Q: The target is a DUF982 domain-containing protein from an unclassified Chelativorans: MSIGSWNSPVSVHAGRHGSTRCLVGDTMRAAEILTSHWPSHAFRGPKYTAACRACRDVLVGDAAPEIARQAFIEAAEEADILAR

The starting binder is an antibody Fv: VH: QVQLVQSGGEVKKPGASVKVSCKASGYTFTNHGISWVRQAPGQGLEWMGWINAGNGNTNYEQKFQGRVTMTTDTSTGTAYMELRSLTSDDTAVYYCARDLINPAFSSGPTPLAVWGQGTTVTVSS VL: DIQLTQSPDSLAVSLGERATINCKSSQSSLNNPSPNIYFAWYQQKPGQPPKLLIYWAMLPESGVPDRFSGSGSGTDFTLTISSLQAEDVAVYYCQQNTKGSSTFGGGTKVDIK

A model of the two together, with the target as the first chain:
Amino acid sequence: MSIGSWNSPVSVHAGRHGSTRCLVGDTMRAAEILTSHWPSHAFRGPKYTAACRACRDVLVGDAAPEIARQAFIEAAEEADILAR
Amino acid sequence: QVQLVQSGGEVKKPGASVKVSCKASGYTFTNHGISWVRQAPGQGLEWMGWINAGNGNTNYEQKFQGRVTMTTDTSTGTAYMELRSLTSDDTAVYYCARDLINPAFSSGPTPLAVWGQGTTVTVSS
Amino acid sequence: DIQLTQSPDSLAVSLGERATINCKSSQSSLNNPSPNIYFAWYQQKPGQPPKLLIYWAMLPESGVPDRFSGSGSGTDFTLTISSLQAEDVAVYYCQQNTKGSSTFGGGTKVDIK
């Protein structure tokens, strides 16, 4: 299990148009979604910023992976891209 | 407070070696890596290599492979960079910076936020 | 190996005006669908170590003024200073990480016109 791995993956609608359903199972994948595959119409508010910082903290070894998972869920909820 | 403090400047003759130290404080040393970056006078930044402070694994830039050795002393929280067979082209300021430790990543996605103050190494006859 | 080409090598901008710095990766020879997490911008003033400004291509580091922004993707990245201030006189560097390696751009010197 790689550093930043999550026990329970999170599903989101990602890609430029939000048309790709992505299963996010670790902090590295979450960071990729936030920075390169966040839909162009999706909101980037305070939870988005917090998720980016949390992911960075986990990837550098300063935080536990669950910190990034929770922050990512909140960002996805804020942007209305969380998938069931 | 996360801090990296480097050893003082050095003057060396061609053919000698230099060993620069980088003492870390304010964080768990073995949870991070250390990158070494140099800058020749009036020139840009040049990445030299990286060491995992937790296990001692290294990646060296190809240009320096065979001339550089990076090590750590976990009991003091100190990283070292030794550069051998010096020439005048090695005159530069040498920086350490805190970097990624995660061995699951084949490259470091983490930018360098914490830097040492730099160590000037001058190589002259 | 990846080379980063910054342009221009230097620029002079009037106080309060926009400064734009470009960084181009020689190529993404690897099929990298998420290039932004490998990209950063730094500011360096004389006698000081580099200071991280922008990480992951577009995210400001803590304490970085709002006038600094990063954009771009793929091989083309841009640092923008929306309203140049006197304290922004410095050399700016891009950086891109790859597998087990890191590369800096050649730098862009920013001065006040």

Where do they meet?

A: On a largely helical surface. VL CDR-L1 lies against target M28, A31, E32 and T35, while VL W56 in CDR-L2 reaches across to target C52, C55, R56 and L59. VH touches target M28, V60 and D62. Every structure and outcome here is computed, and none is measured. Numbering is sequential along each chain, and binder residues carry VH or VL.

Q: In the first trial, are VH L100K and VL I37P bad news for binding?

A: Yes, predicted binding falls sharply. VL I37 rested on target M28, A31, E32 and T35, and VH L100 in CDR-H3 grazed target L59 and V60. The variant cannot be placed reliably. Proline may distort CDR-L1, or lysine may suit its nonpolar neighbours poorly.

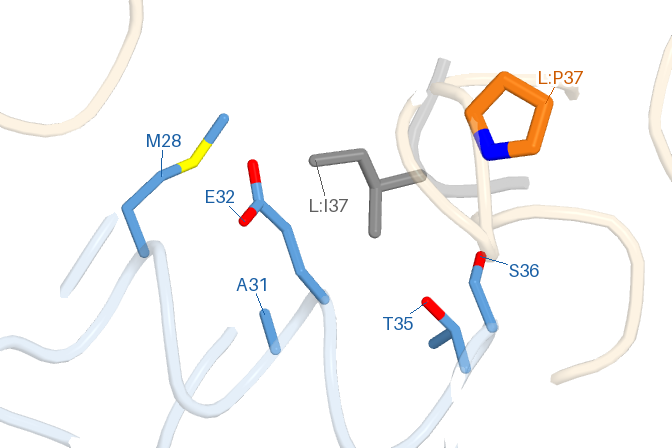
VL I37P is overlaid on the earlier pose near target M28, A31, E32 and T35, with the old side chain gray, the new one orange and target residues blue. In every panel, a dashed line is a polar contact in that particular model; the text counts only contacts that most of the models share.

Q: Do VH H32F, VL M58H and VL L59V hurt or help?

A: Neither, by prediction, so the start remains the running best. VL H58 adds a hydrogen bond to target Y48, and VL V59 still touches target C52. In CDR-H1, VH F32 packs against target V60 but cannot make histidine's hydrogen bonds, and the salt bridge from VH R98 to target D62 goes. Gains and losses may cancel.

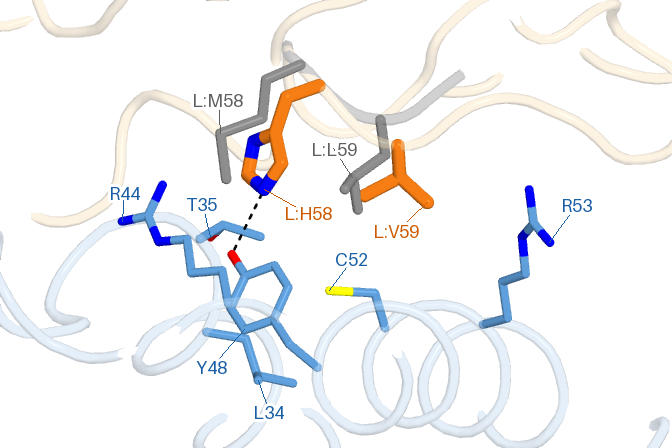
VL M58H and VL L59V are shown with target T35, Y48, C52 and R53.

Q: Should we expect VL I37L and VL Y38W to improve the binder?

A: Yes, improvement is expected, and this becomes the running best. VL L37 keeps only target M28 and A31, and VL W38 lacks tyrosine's steady contact with target M28. Meanwhile CDR-H3 engages: VH L100 meets target R56, VH I101 meets target L59, and VH N102 bonds backbone to backbone with that same leucine. These gains may outweigh the lost bonds to target D62.

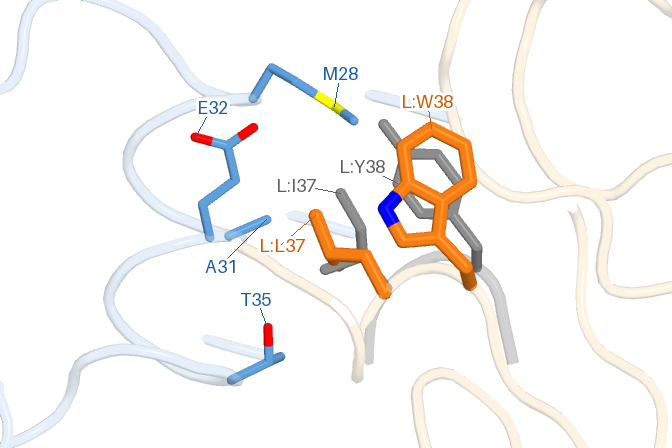
VL I37L and VL Y38W appear beside target M28, A31, E32 and T35.

Q: Is VL L37R bad news for that design?

A: Yes, modelled binding suffers badly. Arginine keeps target M28 but loses target A31, and nearby VL P33 and VL S34 lose their hydrogen bonds to target H37. A long, charged side chain probably fits this nonpolar spot poorly and unsettles the loop.

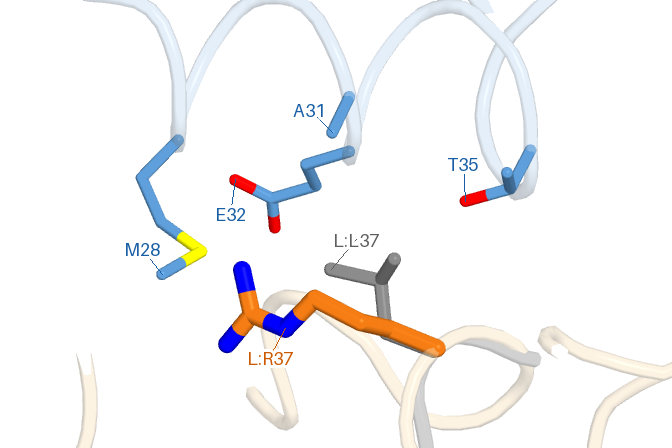
VL L37R is drawn with target M28, A31, E32 and T35.

Q: Say whether VH A113G with VL L37E hurts or helps.

A: It hurts greatly in the prediction. VH A113 only brushed target R56, whereas VL L37 sat against target M28 and A31. No dependable pose emerges. Burying glutamate's charge is a plausible cost, though glycine could also loosen CDR-H3.

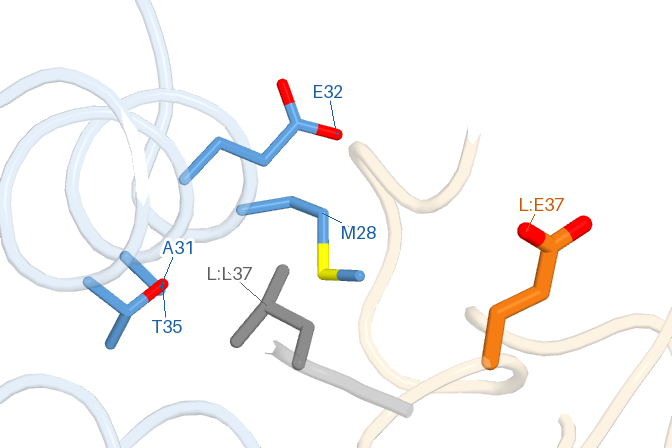
VL L37E is overlaid on the earlier pose beside target M28, A31, E32 and T35.

Q: Would VH F105S, VH S106V and VL S34L bring an improvement?

A: No, expect a steep decline. VH F105 covered target I3, G4 and L59, while serine makes only glancing contact. VL L34 stays against target E32 but lacks the hydroxyl to bond with target H37. VH V106 gains target M28, apparently too little to compensate.

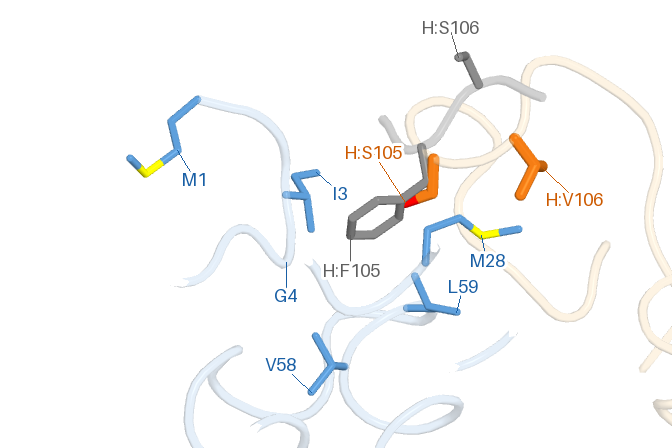
VH F105S and VH S106V are shown with target I3, G4, M28 and L59.

Q: Is the single replacement VL P35Q bad news?

A: Yes, predicted binding weakens. Proline only skimmed target S36, and glutamine finds no lasting contact. Yet VL S34 loses its bond to target H37, and VL N36 its packing against target T35. Proline's rigidity probably holds these neighbours in place.

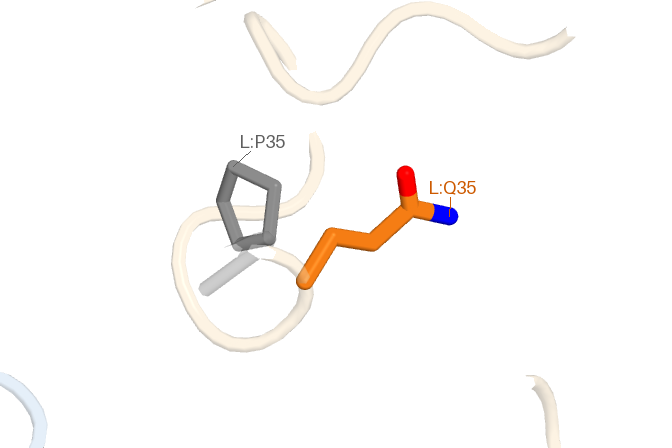
VL P35Q is shown with the old binder overlaid on the new pose and no target residue near enough to draw.

Q: Do VH H32M and VH N102M help or hurt?

A: They are predicted to hurt. VH M32 still touches target V60 but gives up the hydrogen bond to its backbone. VH M102 meets target M28 in place of the backbone bond to target L59, which VH I101 also leaves. Nonpolar contact seems a poor substitute for these bonds, though either replacement could be responsible.

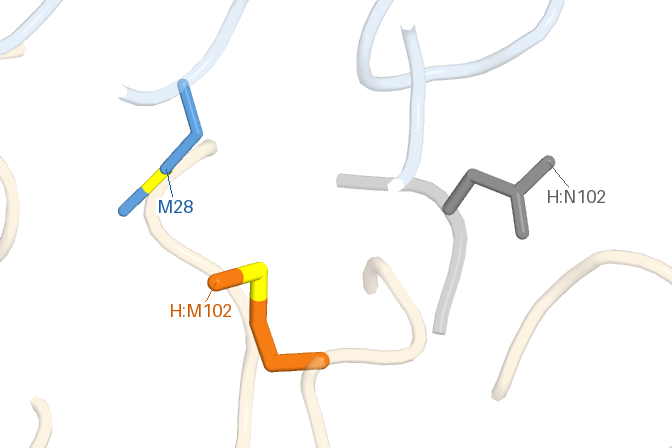
VH N102M appears near target M28, with the old binder overlaid on the new pose.

Q: If we introduce VL N36F, VL L37I and VL M58R, should the binder improve?

A: No, expect a large decline. VL F36 loses asparagine's bond to the backbone of target T35. VL R58 bonds there instead, leaving target Y48, and VL I37 trades target M28 for E32. The binder shifts, and VH residues 100 to 102 lose their hold on target R56 and L59, which may matter more than the restored bonds to target D62.

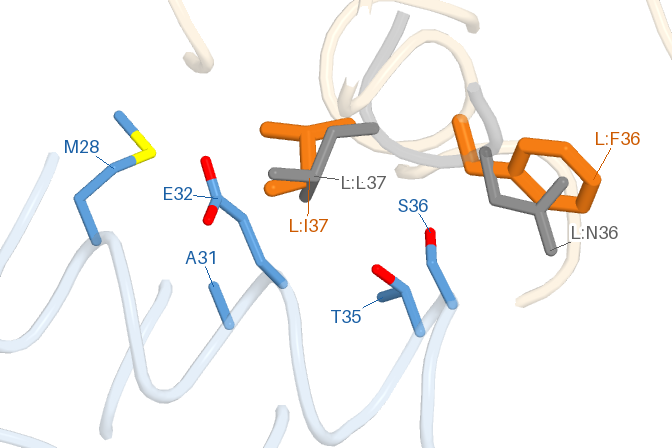
VL L37I and VL N36F are drawn with target M28, A31, E32, T35 and S36.

Q: Is VL L37I bad news on its own?

A: Yes, computed binding drops. Isoleucine adds target E32 and T35 to leucine's contacts, but VH residues 100 to 102 again lose theirs with target R56 and L59. Leucine, which branches farther from the backbone, may let the whole Fv seat better despite touching less.

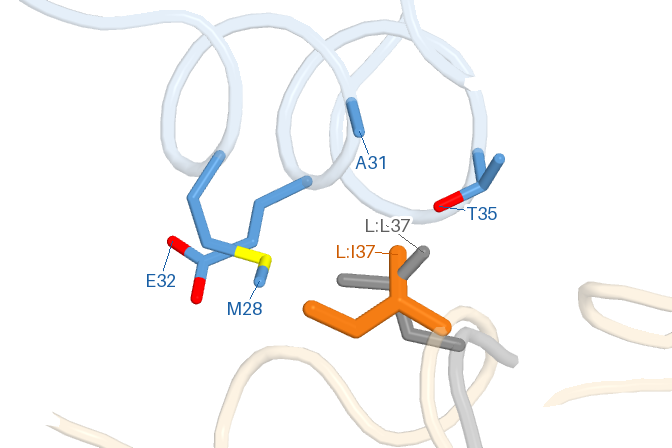
VL L37I appears beside target M28, A31, E32 and T35.

Q: Does VH I101P with VL S62L hurt or help?

A: It hurts predicted binding. VL position 62 has no stable target contact either way. VH P101 keeps target L59 and adds V60, but VH N102 loses its backbone bond and VH F105 leaves target G4 and L59. Proline may bend CDR-H3 out of a useful shape.

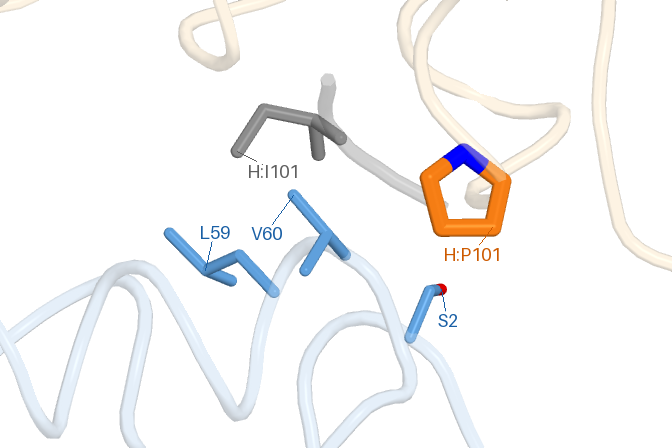
VH I101P is shown with target S2, L59 and V60, the old binder overlaid on the new pose.

Q: Should we expect a gain from VH N102D, VH F105L and VL S34R?

A: No, expect a decline. VH D102 loses the backbone bond to target L59, and VH L105 retains only target I3. VL R34 forms a salt bridge with target E32 but drops the bond to target H37. The binder changes position, and the new charge pairing apparently cannot repay these losses.

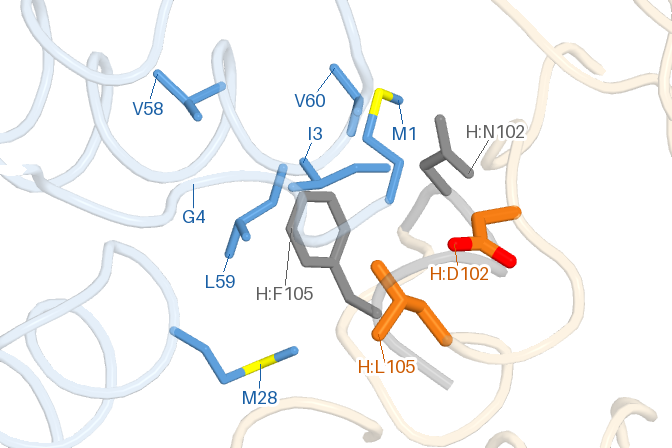
VH F105L and VH N102D are drawn with target I3, G4, L59 and V60.

Q: Is VL L37W bad news?

A: Yes, predicted binding is far weaker. Tryptophan keeps target M28 and A31 and reaches target L59, but VL S34 loses its bond to target H37. The ring is probably too bulky for the loop to sit as before.

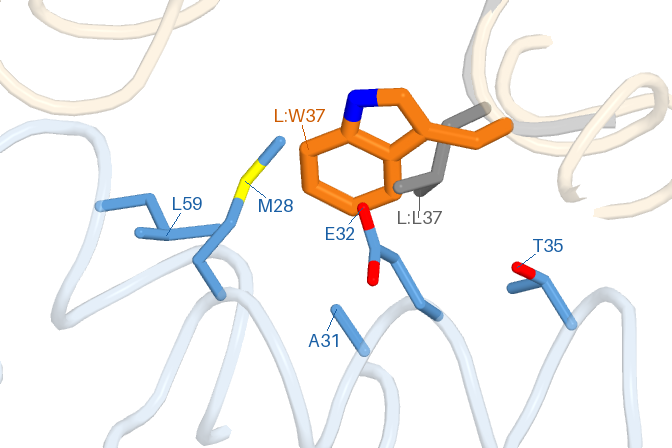
VL L37W appears with target M28, A31 and L59.

Q: Say whether VL N36H helps or hurts.

A: It hurts in the model. Histidine preserves the bond to the backbone of target T35 but not the packing against it. VL S34 also loses its bond to target H37, and VL M58 leaves target Y48. Asparagine's compact shape seems to matter alongside its hydrogen bonding.

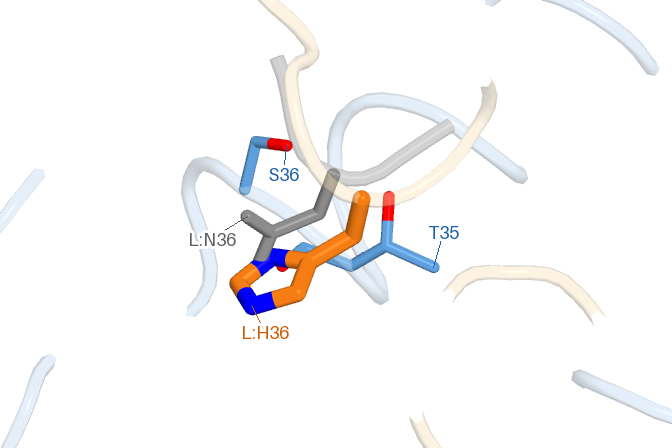
VL N36H is shown beside target T35 and S36.

Q: Would VH F105E and VL L59Y improve the binder?

A: No, a severe decline is expected. VH F105 lay against target I3, G4 and L59, and VL L59 against target C52. The variant's placement is too uncertain to give new contacts. Charge on a nonpolar patch or crowding by tyrosine could each be to blame.

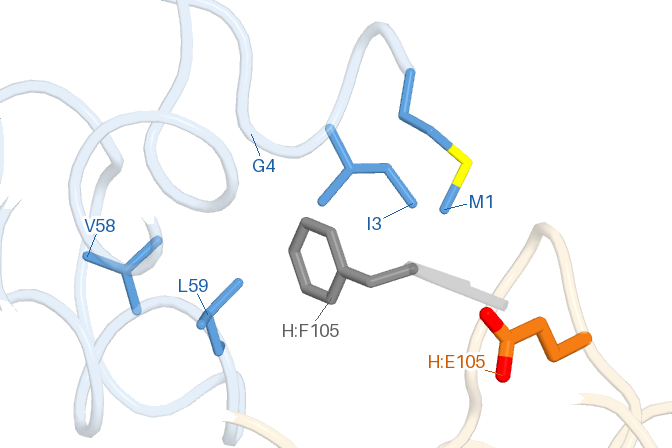
VH F105E is overlaid on the earlier pose near target I3, G4 and L59.

Q: Is VL L59V alone bad news?

A: No, good news: predicted binding rises, and this becomes the running best. Valine touches target C52 just as leucine did, so the contacts do not explain the gain. A shorter side chain may fit more easily. Its earlier, neutral trial had two other replacements and a different parent, which may have masked the benefit.

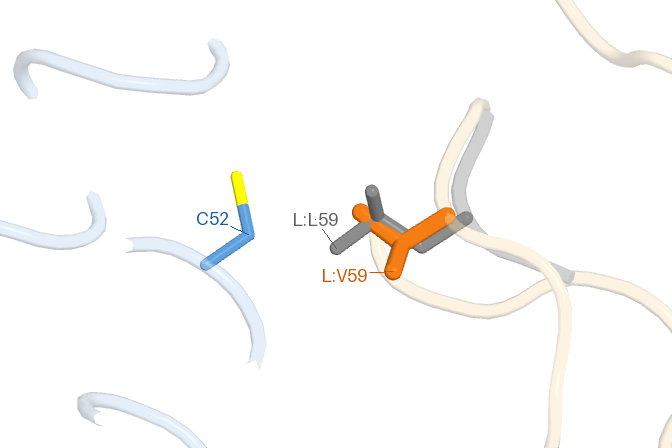
VL L59V is drawn with target C52.

Q: Do VH P103V, VH A104R and VL K99R hurt or help?

A: They help predicted binding and are carried forward. VH R104 lies against target I3, which alanine hardly reached, perhaps using the nonpolar stem of its side chain. VH position 103 and VL position 99, in CDR-L3, make no consistent target contact before or after. No single replacement can take the credit.

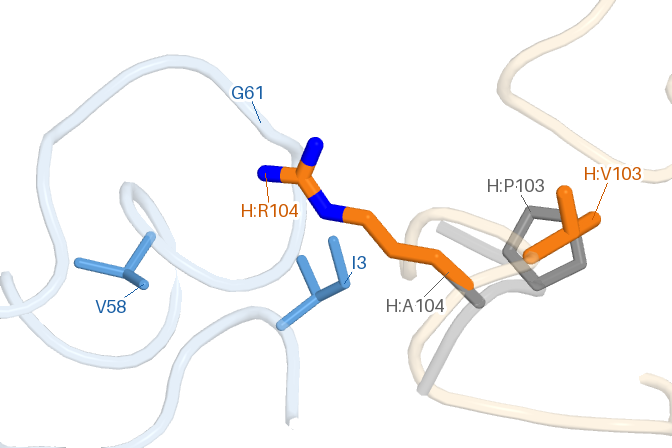
VH A104R and VH P103V appear with target I3, V58 and G61.

Q: Which design is best overall?

A: The one carrying VH P103V, VH A104R, VL I37L, VL Y38W, VL L59V and VL K99R. It is predicted to be far better than the start, with a confidently modelled interface: VH: QVQLVQSGGEVKKPGASVKVSCKASGYTFTNHGISWVRQAPGQGLEWMGWINAGNGNTNYEQKFQGRVTMTTDTSTGTAYMELRSLTSDDTAVYYCARDLINVRFSSGPTPLAVWGQGTTVTVSS VL: DIQLTQSPDSLAVSLGERATINCKSSQSSLNNPSPNLWFAWYQQKPGQPPKLLIYWAMVPESGVPDRFSGSGSGTDFTLTISSLQAEDVAVYYCQQNTRGSSTFGGGTKVDIK

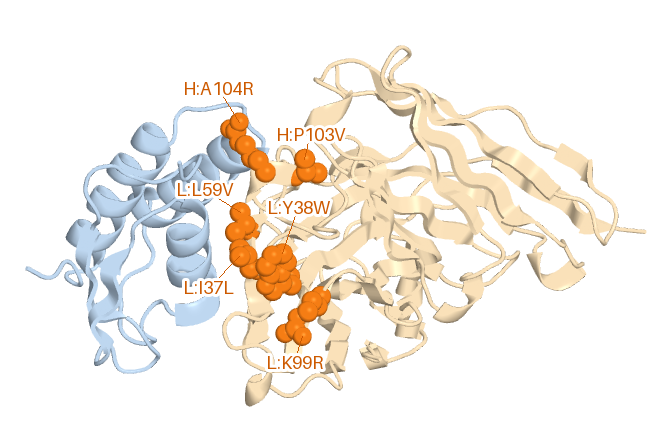
The whole final complex shows the target in pale blue, the binder in pale orange and side chains that differ from the start as orange spheres.

Q: What does this target want from a binder?

A: The predictions favor well-sized nonpolar side chains bordered by hydrogen bonds. In CDR-L1, that means VL L37 against target A31, VL W38 by target M28, and small polar VL S34 and VL N36 bonding to target H37 and T35, with VL P35 between them. In CDR-L2, they favor compact VL V59 on target C52. VL W56 spans the helical face, and VL Y55 and VL E61 hold target R56, though these three go untested.

On the VH side, they favor backbone hydrogen bonds to target V60 and L59 from VH H32 and VH N102, nonpolar VH L100 and VH I101, aromatic VH F105 on target L59, and possibly the reach of VH R104 to target I3. That evidence comes from combined replacements, so it is less certain.

They argue against charge, a large ring or isoleucine at VL position 37, against removing the VH F105 ring, and against gaining local contacts at the expense of the bonds to target H37 and L59.